# Nanobody designs against fungal nuclear transport factor 2

Target, fungal nuclear transport factor 2: MEQVAQQFTDYYYTTFDADRSQLAALYRPQSMLTFEGAQTQGAQAIVEKLASLPFQKVQHKVDTRDAQPTGDGQALVVLVTGMLLVDDGQNPLKFSQSFTLLPENGSFYVFNDIFRLNYG

Starting nanobody (numbered sequentially, not by an antibody scheme): QVQLQESGGGLVQPGGSLRLSCAASGFTIRNYNMSWVRQAPGEGREWVSFIIGNSDSSYYADSVKGRFTIARDNVKNTLYLLMDSLKSDDTAVYYCAKHAGDLVFGPTMYWGQGTQVTVSS

Structure prediction before any mutation:
Amino acid sequence: MEQVAQQFTDYYYTTFDADRSQLAALYRPQSMLTFEGAQTQGAQAIVEKLASLPFQKVQHKVDTRDAQPTGDGQALVVLVTGMLLVDDGQNPLKFSQSFTLLPENGSFYVFNDIFRLNYG
Amino acid sequence: QVQLQESGGGLVQPGGSLRLSCAASGFTIRNYNMSWVRQAPGEGREWVSFIIGNSDSSYYADSVKGRFTIARDNVKNTLYLLMDSLKSDDTAVYYCAKHAGDLVFGPTMYWGQGTQVTVSS
């Protein structure tokens, strides 16, 4: 459980920060992203949304990570809190992000993805 | 040299049970994600179940939950699929598969030759 969550978040944020267009393989047609309240469904649409964000350079720093089984016990909910360093570099942004991961073919894919910036 | 050999298939009546075996050689089965995949006549491959490397965590497709059990015998280096309450829809060739490393997000690397399961009324 925690091993899956750690491997997922390490892969996700490393890939996001290097080339977020590569994240498409983690999503499916049924996947949904809610980014600051805006909902997007489908792997292609989600990656287009992430690519359109006003971050030319970004670095995620994970501060906390929690994982629990959900659904019929095979799905995994992962909650991340941390900080974003964006291309202006001056003010780190606090964030929270929740993932629901479903098992498929010896791996997991992102079913739900909810991202929020944490305002002071 | 990685080798996977499935056995234990056969003809069975609906409601019956079978145990499939996958004898592995050339690697230590405990260290890898291992899965069962099936292919019905005229259909694409459908994943059935997998078990996480270095863990006892196992996962099942909706179509087999509660009826099938994946298991690993690290002494015999063998993967099992225990199939109960078999239905005609379970008729397929069943393949054992080894995934890359112990990474959850690794691709499937090796397949066995498969074993036929036929459930007929």

All structures and binding effects described here are computed predictions rather than measurements.

Design 1. F50T is predicted to weaken binding relative to the starting nanobody, the initial baseline. In CDR2, F50 rests against target P103 and G106, and with threonine the complex cannot be modelled reliably. A small polar side chain probably cannot cover the surface that the ring does.

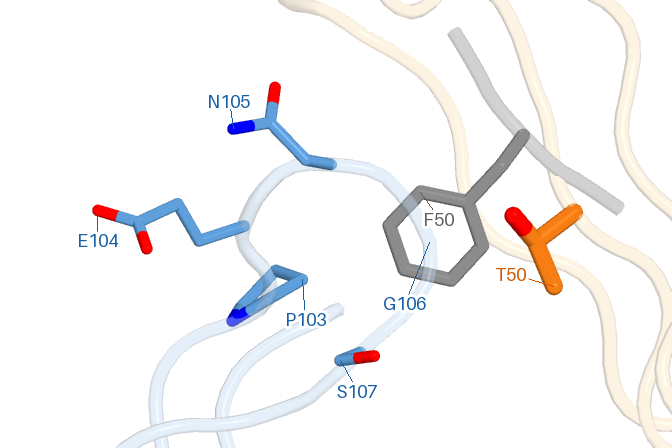
F50T beside target P103 and G106, with the old side chain gray, the new one orange and target residues blue. Each close-up shows one of several predicted models, with close polar atoms joined by dashes; the text goes by what most predictions agree on, which may be fewer bonds.

Design 2. Y59E+F105W is a poorer predicted binder, with no dependable pose. In the baseline, Y59 in CDR2 lies against target Q74, P103 and F108, while F105 in CDR3 meets target F8, L26 and F108. Glutamate's charge may suit a partly nonpolar surface badly, or tryptophan may be too bulky.

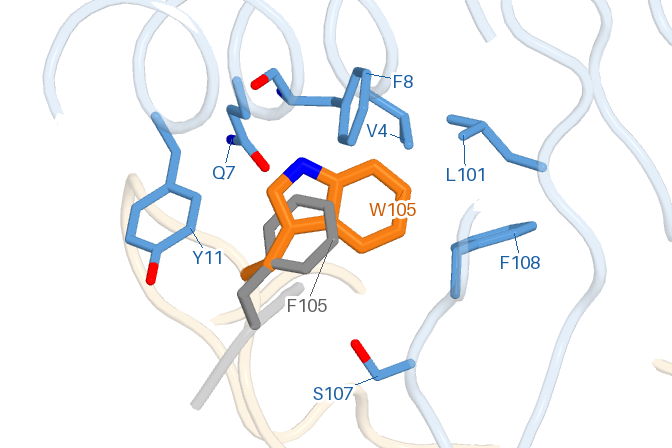
F105W among target Q7, F8, Y11 and F108.

Design 3. S58T+H99A+G101D+D102V is predicted to be tolerated, with no clear gain, so the baseline stays. CDR3 loses the packing of H99 against target G106 and the glancing contact of D102 with target Q7, while binder F50 picks up target S107. Binder position 58 still grazes target Q74, and position 101 makes no lasting contact. The lost contacts appear dispensable here.

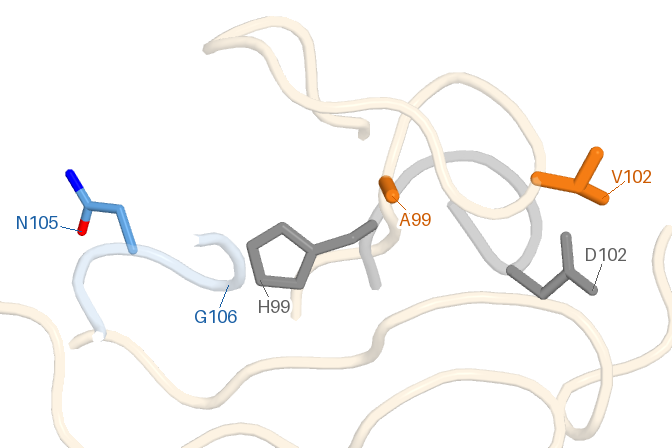
H99A and D102V, with target N105 and G106.

Design 4. F105D is predicted to be damaging. The ring that met target F8, L26 and F108 gives way to a short carboxylate, and no convincing binding mode emerges. Burying a charge among hydrophobic residues is costly, so this single swap suggests that the patch needs a nonpolar partner.

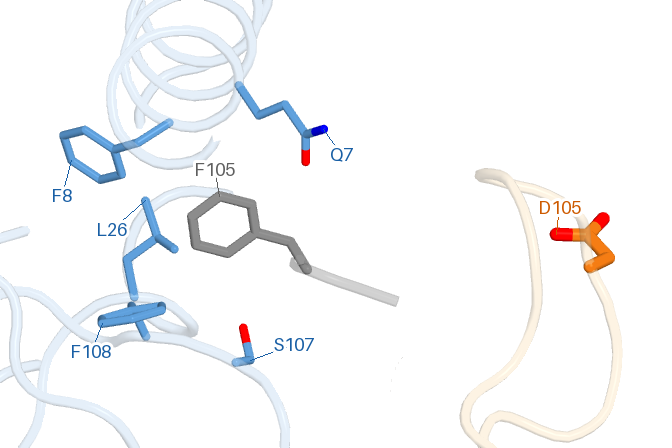
F105D laid onto the earlier design's pose, near target F8, L26 and F108.

Design 5. N33S+F105P underperforms in silico, and its placement on the target is uncertain. In the baseline, N33 in CDR1 hydrogen-bonds to the backbone of target G106, which serine may be too short to reach. Proline removes the aromatic ring facing target F8 and L26 and could also bend CDR3.

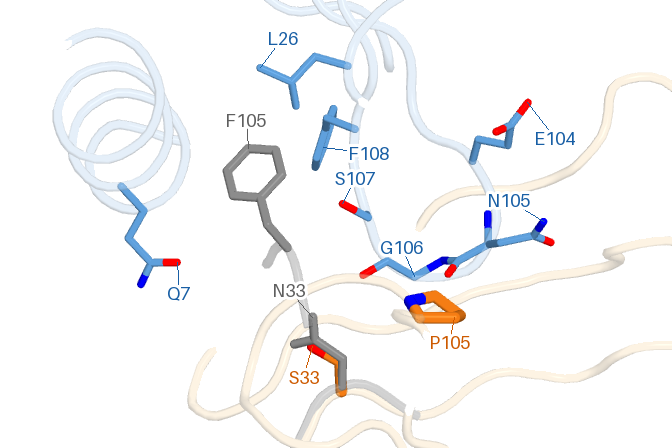
F105P and N33S superimposed on the earlier design's pose, with target L26, G106 and F108.

Design 6. N33T+F50H+G53Y+F105Q is predicted to diminish binding. Two contacting phenylalanines become more polar, the partner of target G106 at binder position 33 changes, and a large ring replaces a CDR2 glycine that had no stable contact. No reliable pose results. Lost hydrophobic packing would fit designs 1 and 4, but no swap can be singled out.

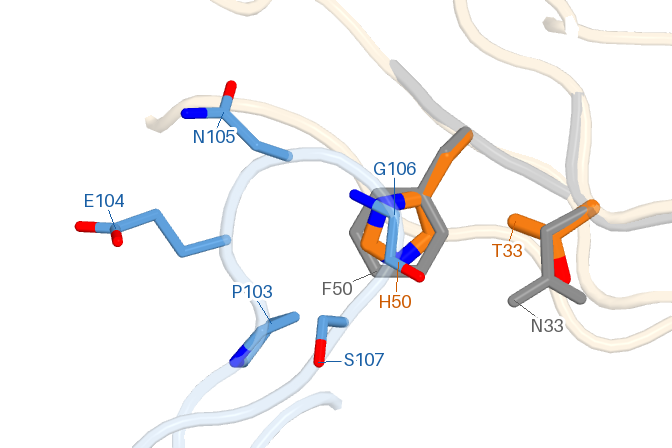
F50H and N33T placed on the earlier design's pose, alongside target P103 through S107.

Design 7. S57D is predicted to strengthen binding and becomes the baseline. The CDR2 serine has no persistent contact, whereas aspartate hydrogen-bonds to the backbone of target M1. A carboxylate is a good hydrogen-bond acceptor and reaches farther than a serine hydroxyl, so this added attachment plausibly explains the gain.

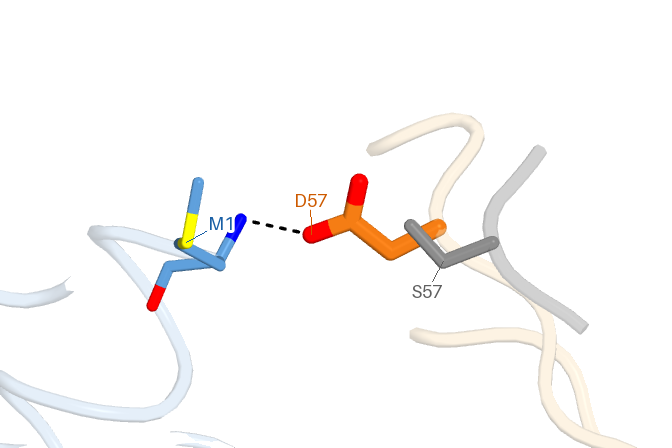
S57D next to target M1.

Design 8. N31D+S58T+V104N+M109A outperforms the baseline in silico, and all four swaps carry forward. In CDR3, V104 packs against target V4, Q7 and F108 and makes backbone hydrogen bonds to target Q7 and S107, whereas N104 only brushes S107. Binder positions 31 and 109 remain without firm contacts, and 58 still skims target Q74. The contacts do not explain the improvement.

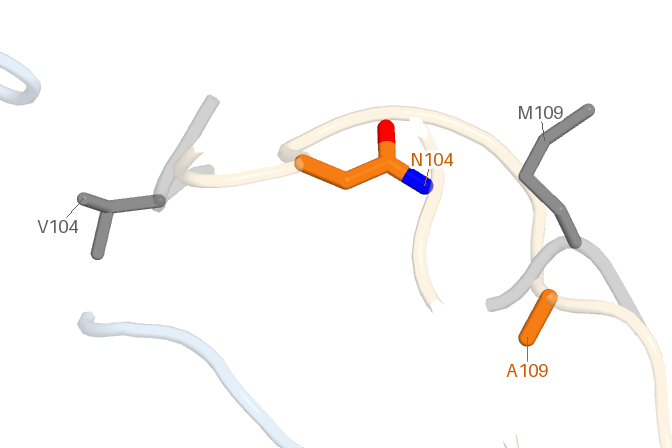
V104N and M109A, with the old binder laid onto the new pose and no target residue near enough to draw.

Design 9. D102S+N104V is predicted to weaken binding. The restored valine regains packing and a backbone hydrogen bond with target Q7, but S102 loses the aspartate's contact with that glutamine. Binder N54 also adds a backbone hydrogen bond to target Q3, and binder F105 reaches target F108. Either losing D102 or replacing N104 may cost more than these contacts return.

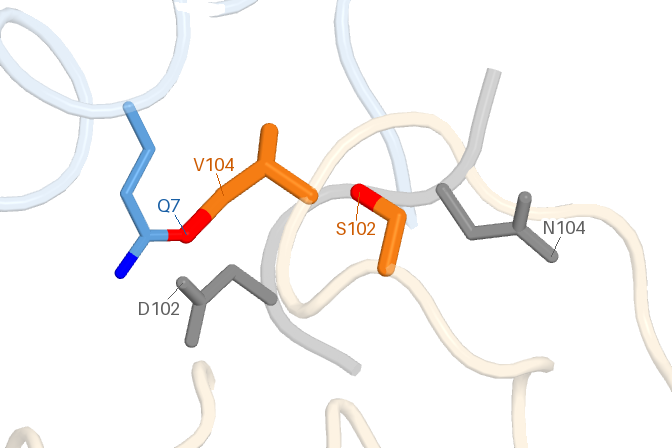
N104V and D102S around target Q7.

Design 10. S55T+D57E+D102A+N104F gives a poorer predicted binder. This is despite F104 spreading across target V4, Q7, F8 and F108, T55 settling against target Q3, and E57 keeping the bond to target M1. A102 gives up contact with target Q7. As in design 9, binder D102 and N104 change together, so their contributions cannot be separated.

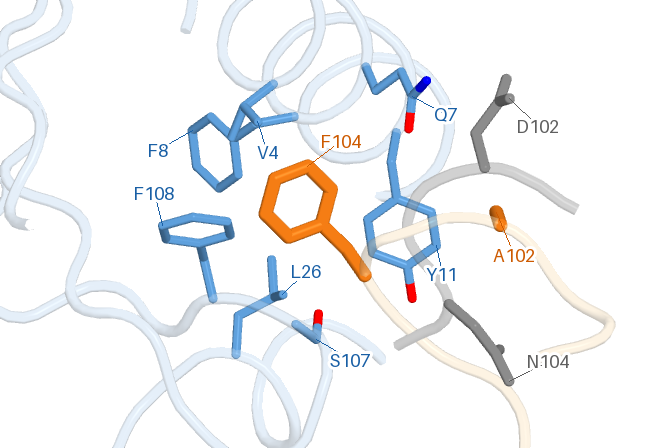
N104F and D102A, with target V4, Q7, F8 and F108.

Design 11. H99S+T108P is predicted to boost binding, and both CDR3 swaps join the baseline. S99 drops the histidine's contact with target G106, while P108 packs against target N105, which threonine did not engage. Binder N33 gains a hydrogen bond to target Q7, binder F105 takes over from L103 against that residue, and the backbone of binder G106 bonds to target S107. Proline may hold the loop in a favorable shape, although its effect is not isolated.

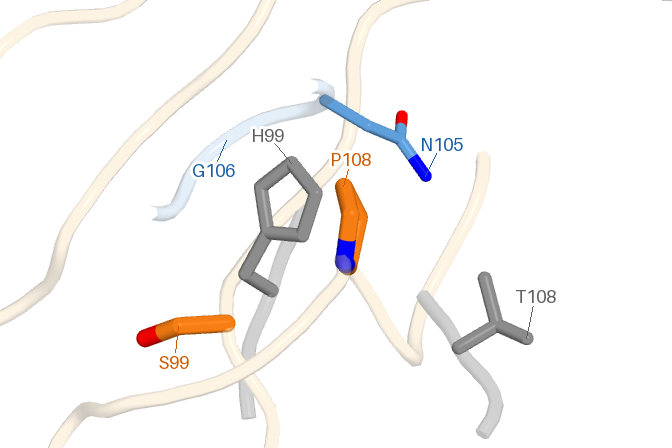
H99S and T108P near target N105 and G106.

Design 12. Y59G+P108L is predicted to be severely damaging, and the binder cannot be placed with confidence. Glycine removes the ring spanning target V4, Q74, P103 and F108, while leucine replaces the proline against target N105. Both swaps allow more backbone freedom, so lost packing and looser loops could each contribute.

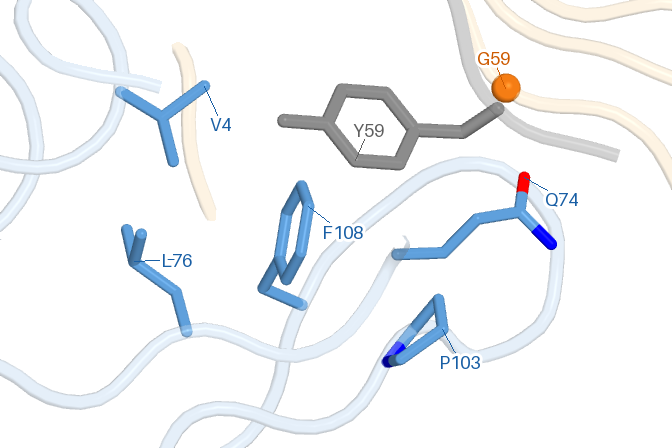
Y59G facing target V4, Q74, P103 and F108.

Design 13. F50R underperforms by a wide margin in silico. Phenylalanine covers target P103, G106, S107 and F108, but arginine engages only G106, through packing and a hydrogen bond to its backbone. Binder W47 loses target P103 and E104, and binder Y59 also loses P103. The flexible, charged side chain seems to disrupt a cluster of aromatic residues, a loss that new contacts elsewhere do not offset.

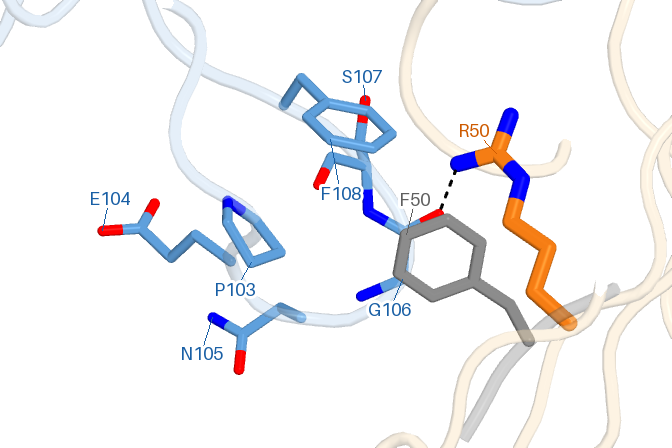
F50R beside target P103 through F108.

Design 14. D57V+P108L is a far poorer predicted binder, without a trustworthy pose. Valine's side chain cannot accept the hydrogen bond from target M1, and the proline against target N105 is gone again. Design 7 supports a role for the aspartate, but the P108L swap shared with design 12 may also matter.

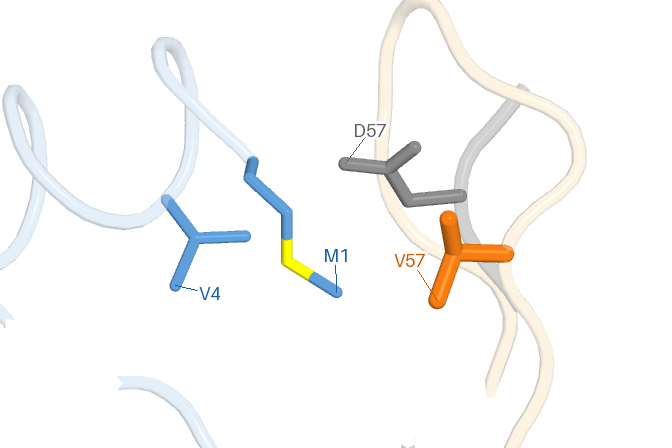
D57V with target M1 and V4.

Design 15. I52V+L103I+N104V+P108K is predicted to diminish binding sharply. V52 in CDR2 keeps target V4 but loses Q3, and I103 leaves target Y11. V104 engages target Q7, S107 and F108, while K108 still contacts target N105 and bonds to its backbone. However, the hydrogen bonds from binder N33 to target Q7 and from binder G106 to target S107 disappear, suggesting that the arrangement gained in design 11 is undone.

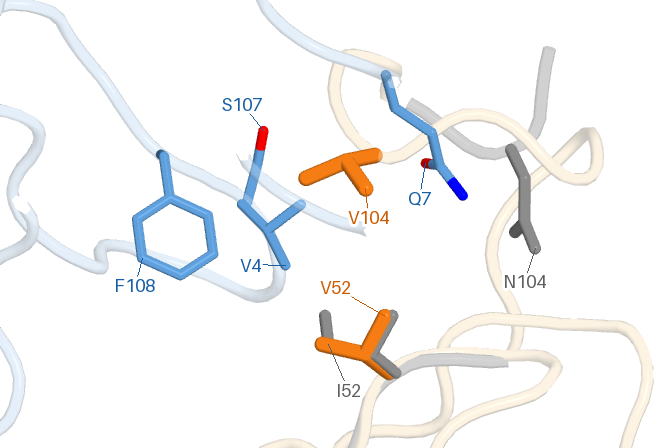
N104V and I52V, with the old binder laid onto the new pose beside target V4, Q7, S107 and F108.

Design 11 is the best overall, carrying N31D+S57D+S58T+H99S+V104N+T108P+M109A. It is a far better predicted binder than the starting nanobody, and its interface is modelled with confidence.

Final sequence: QVQLQESGGGLVQPGGSLRLSCAASGFTIRDYNMSWVRQAPGEGREWVSFIIGNSDDTYYADSVKGRFTIARDNVKNTLYLLMDSLKSDDTAVYYCAKSAGDLNFGPPAYWGQGTQVTVSS

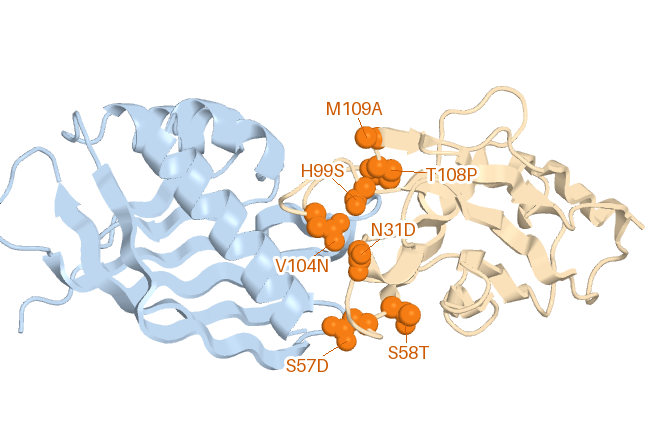
The whole final complex, with the target pale blue, the binder pale orange and side chains that differ from the start as orange spheres.

For this target, the predictions favor an aromatic core. Binder W47, F50 and Y59 gather around target P103, with the latter two also reaching target F108. Binder F105 meets target Q7, F8, Y11 and L26. Single swaps support phenylalanine at binder positions 50 and 105, whereas the evidence for Y59 comes from combinations and W47 is never varied.

Around that core, the predictions favor hydrogen bonds, most clearly from binder D57 to the backbone of target M1. Binder N33 bonds to target Q7, and framework K65 forms a salt bridge with target D72. In CDR3, the preferred combination is a small S99, polar D102 and N104, and a rigid P108 against target N105, although none is tested alone.

The predictions disfavor small polar or charged replacements for the binder's aromatic residues, as well as combinations that remove P108. They also give no reason to add hydrophobic bulk at binder position 104, where every design that replaces asparagine gains contact yet is a poorer predicted binder.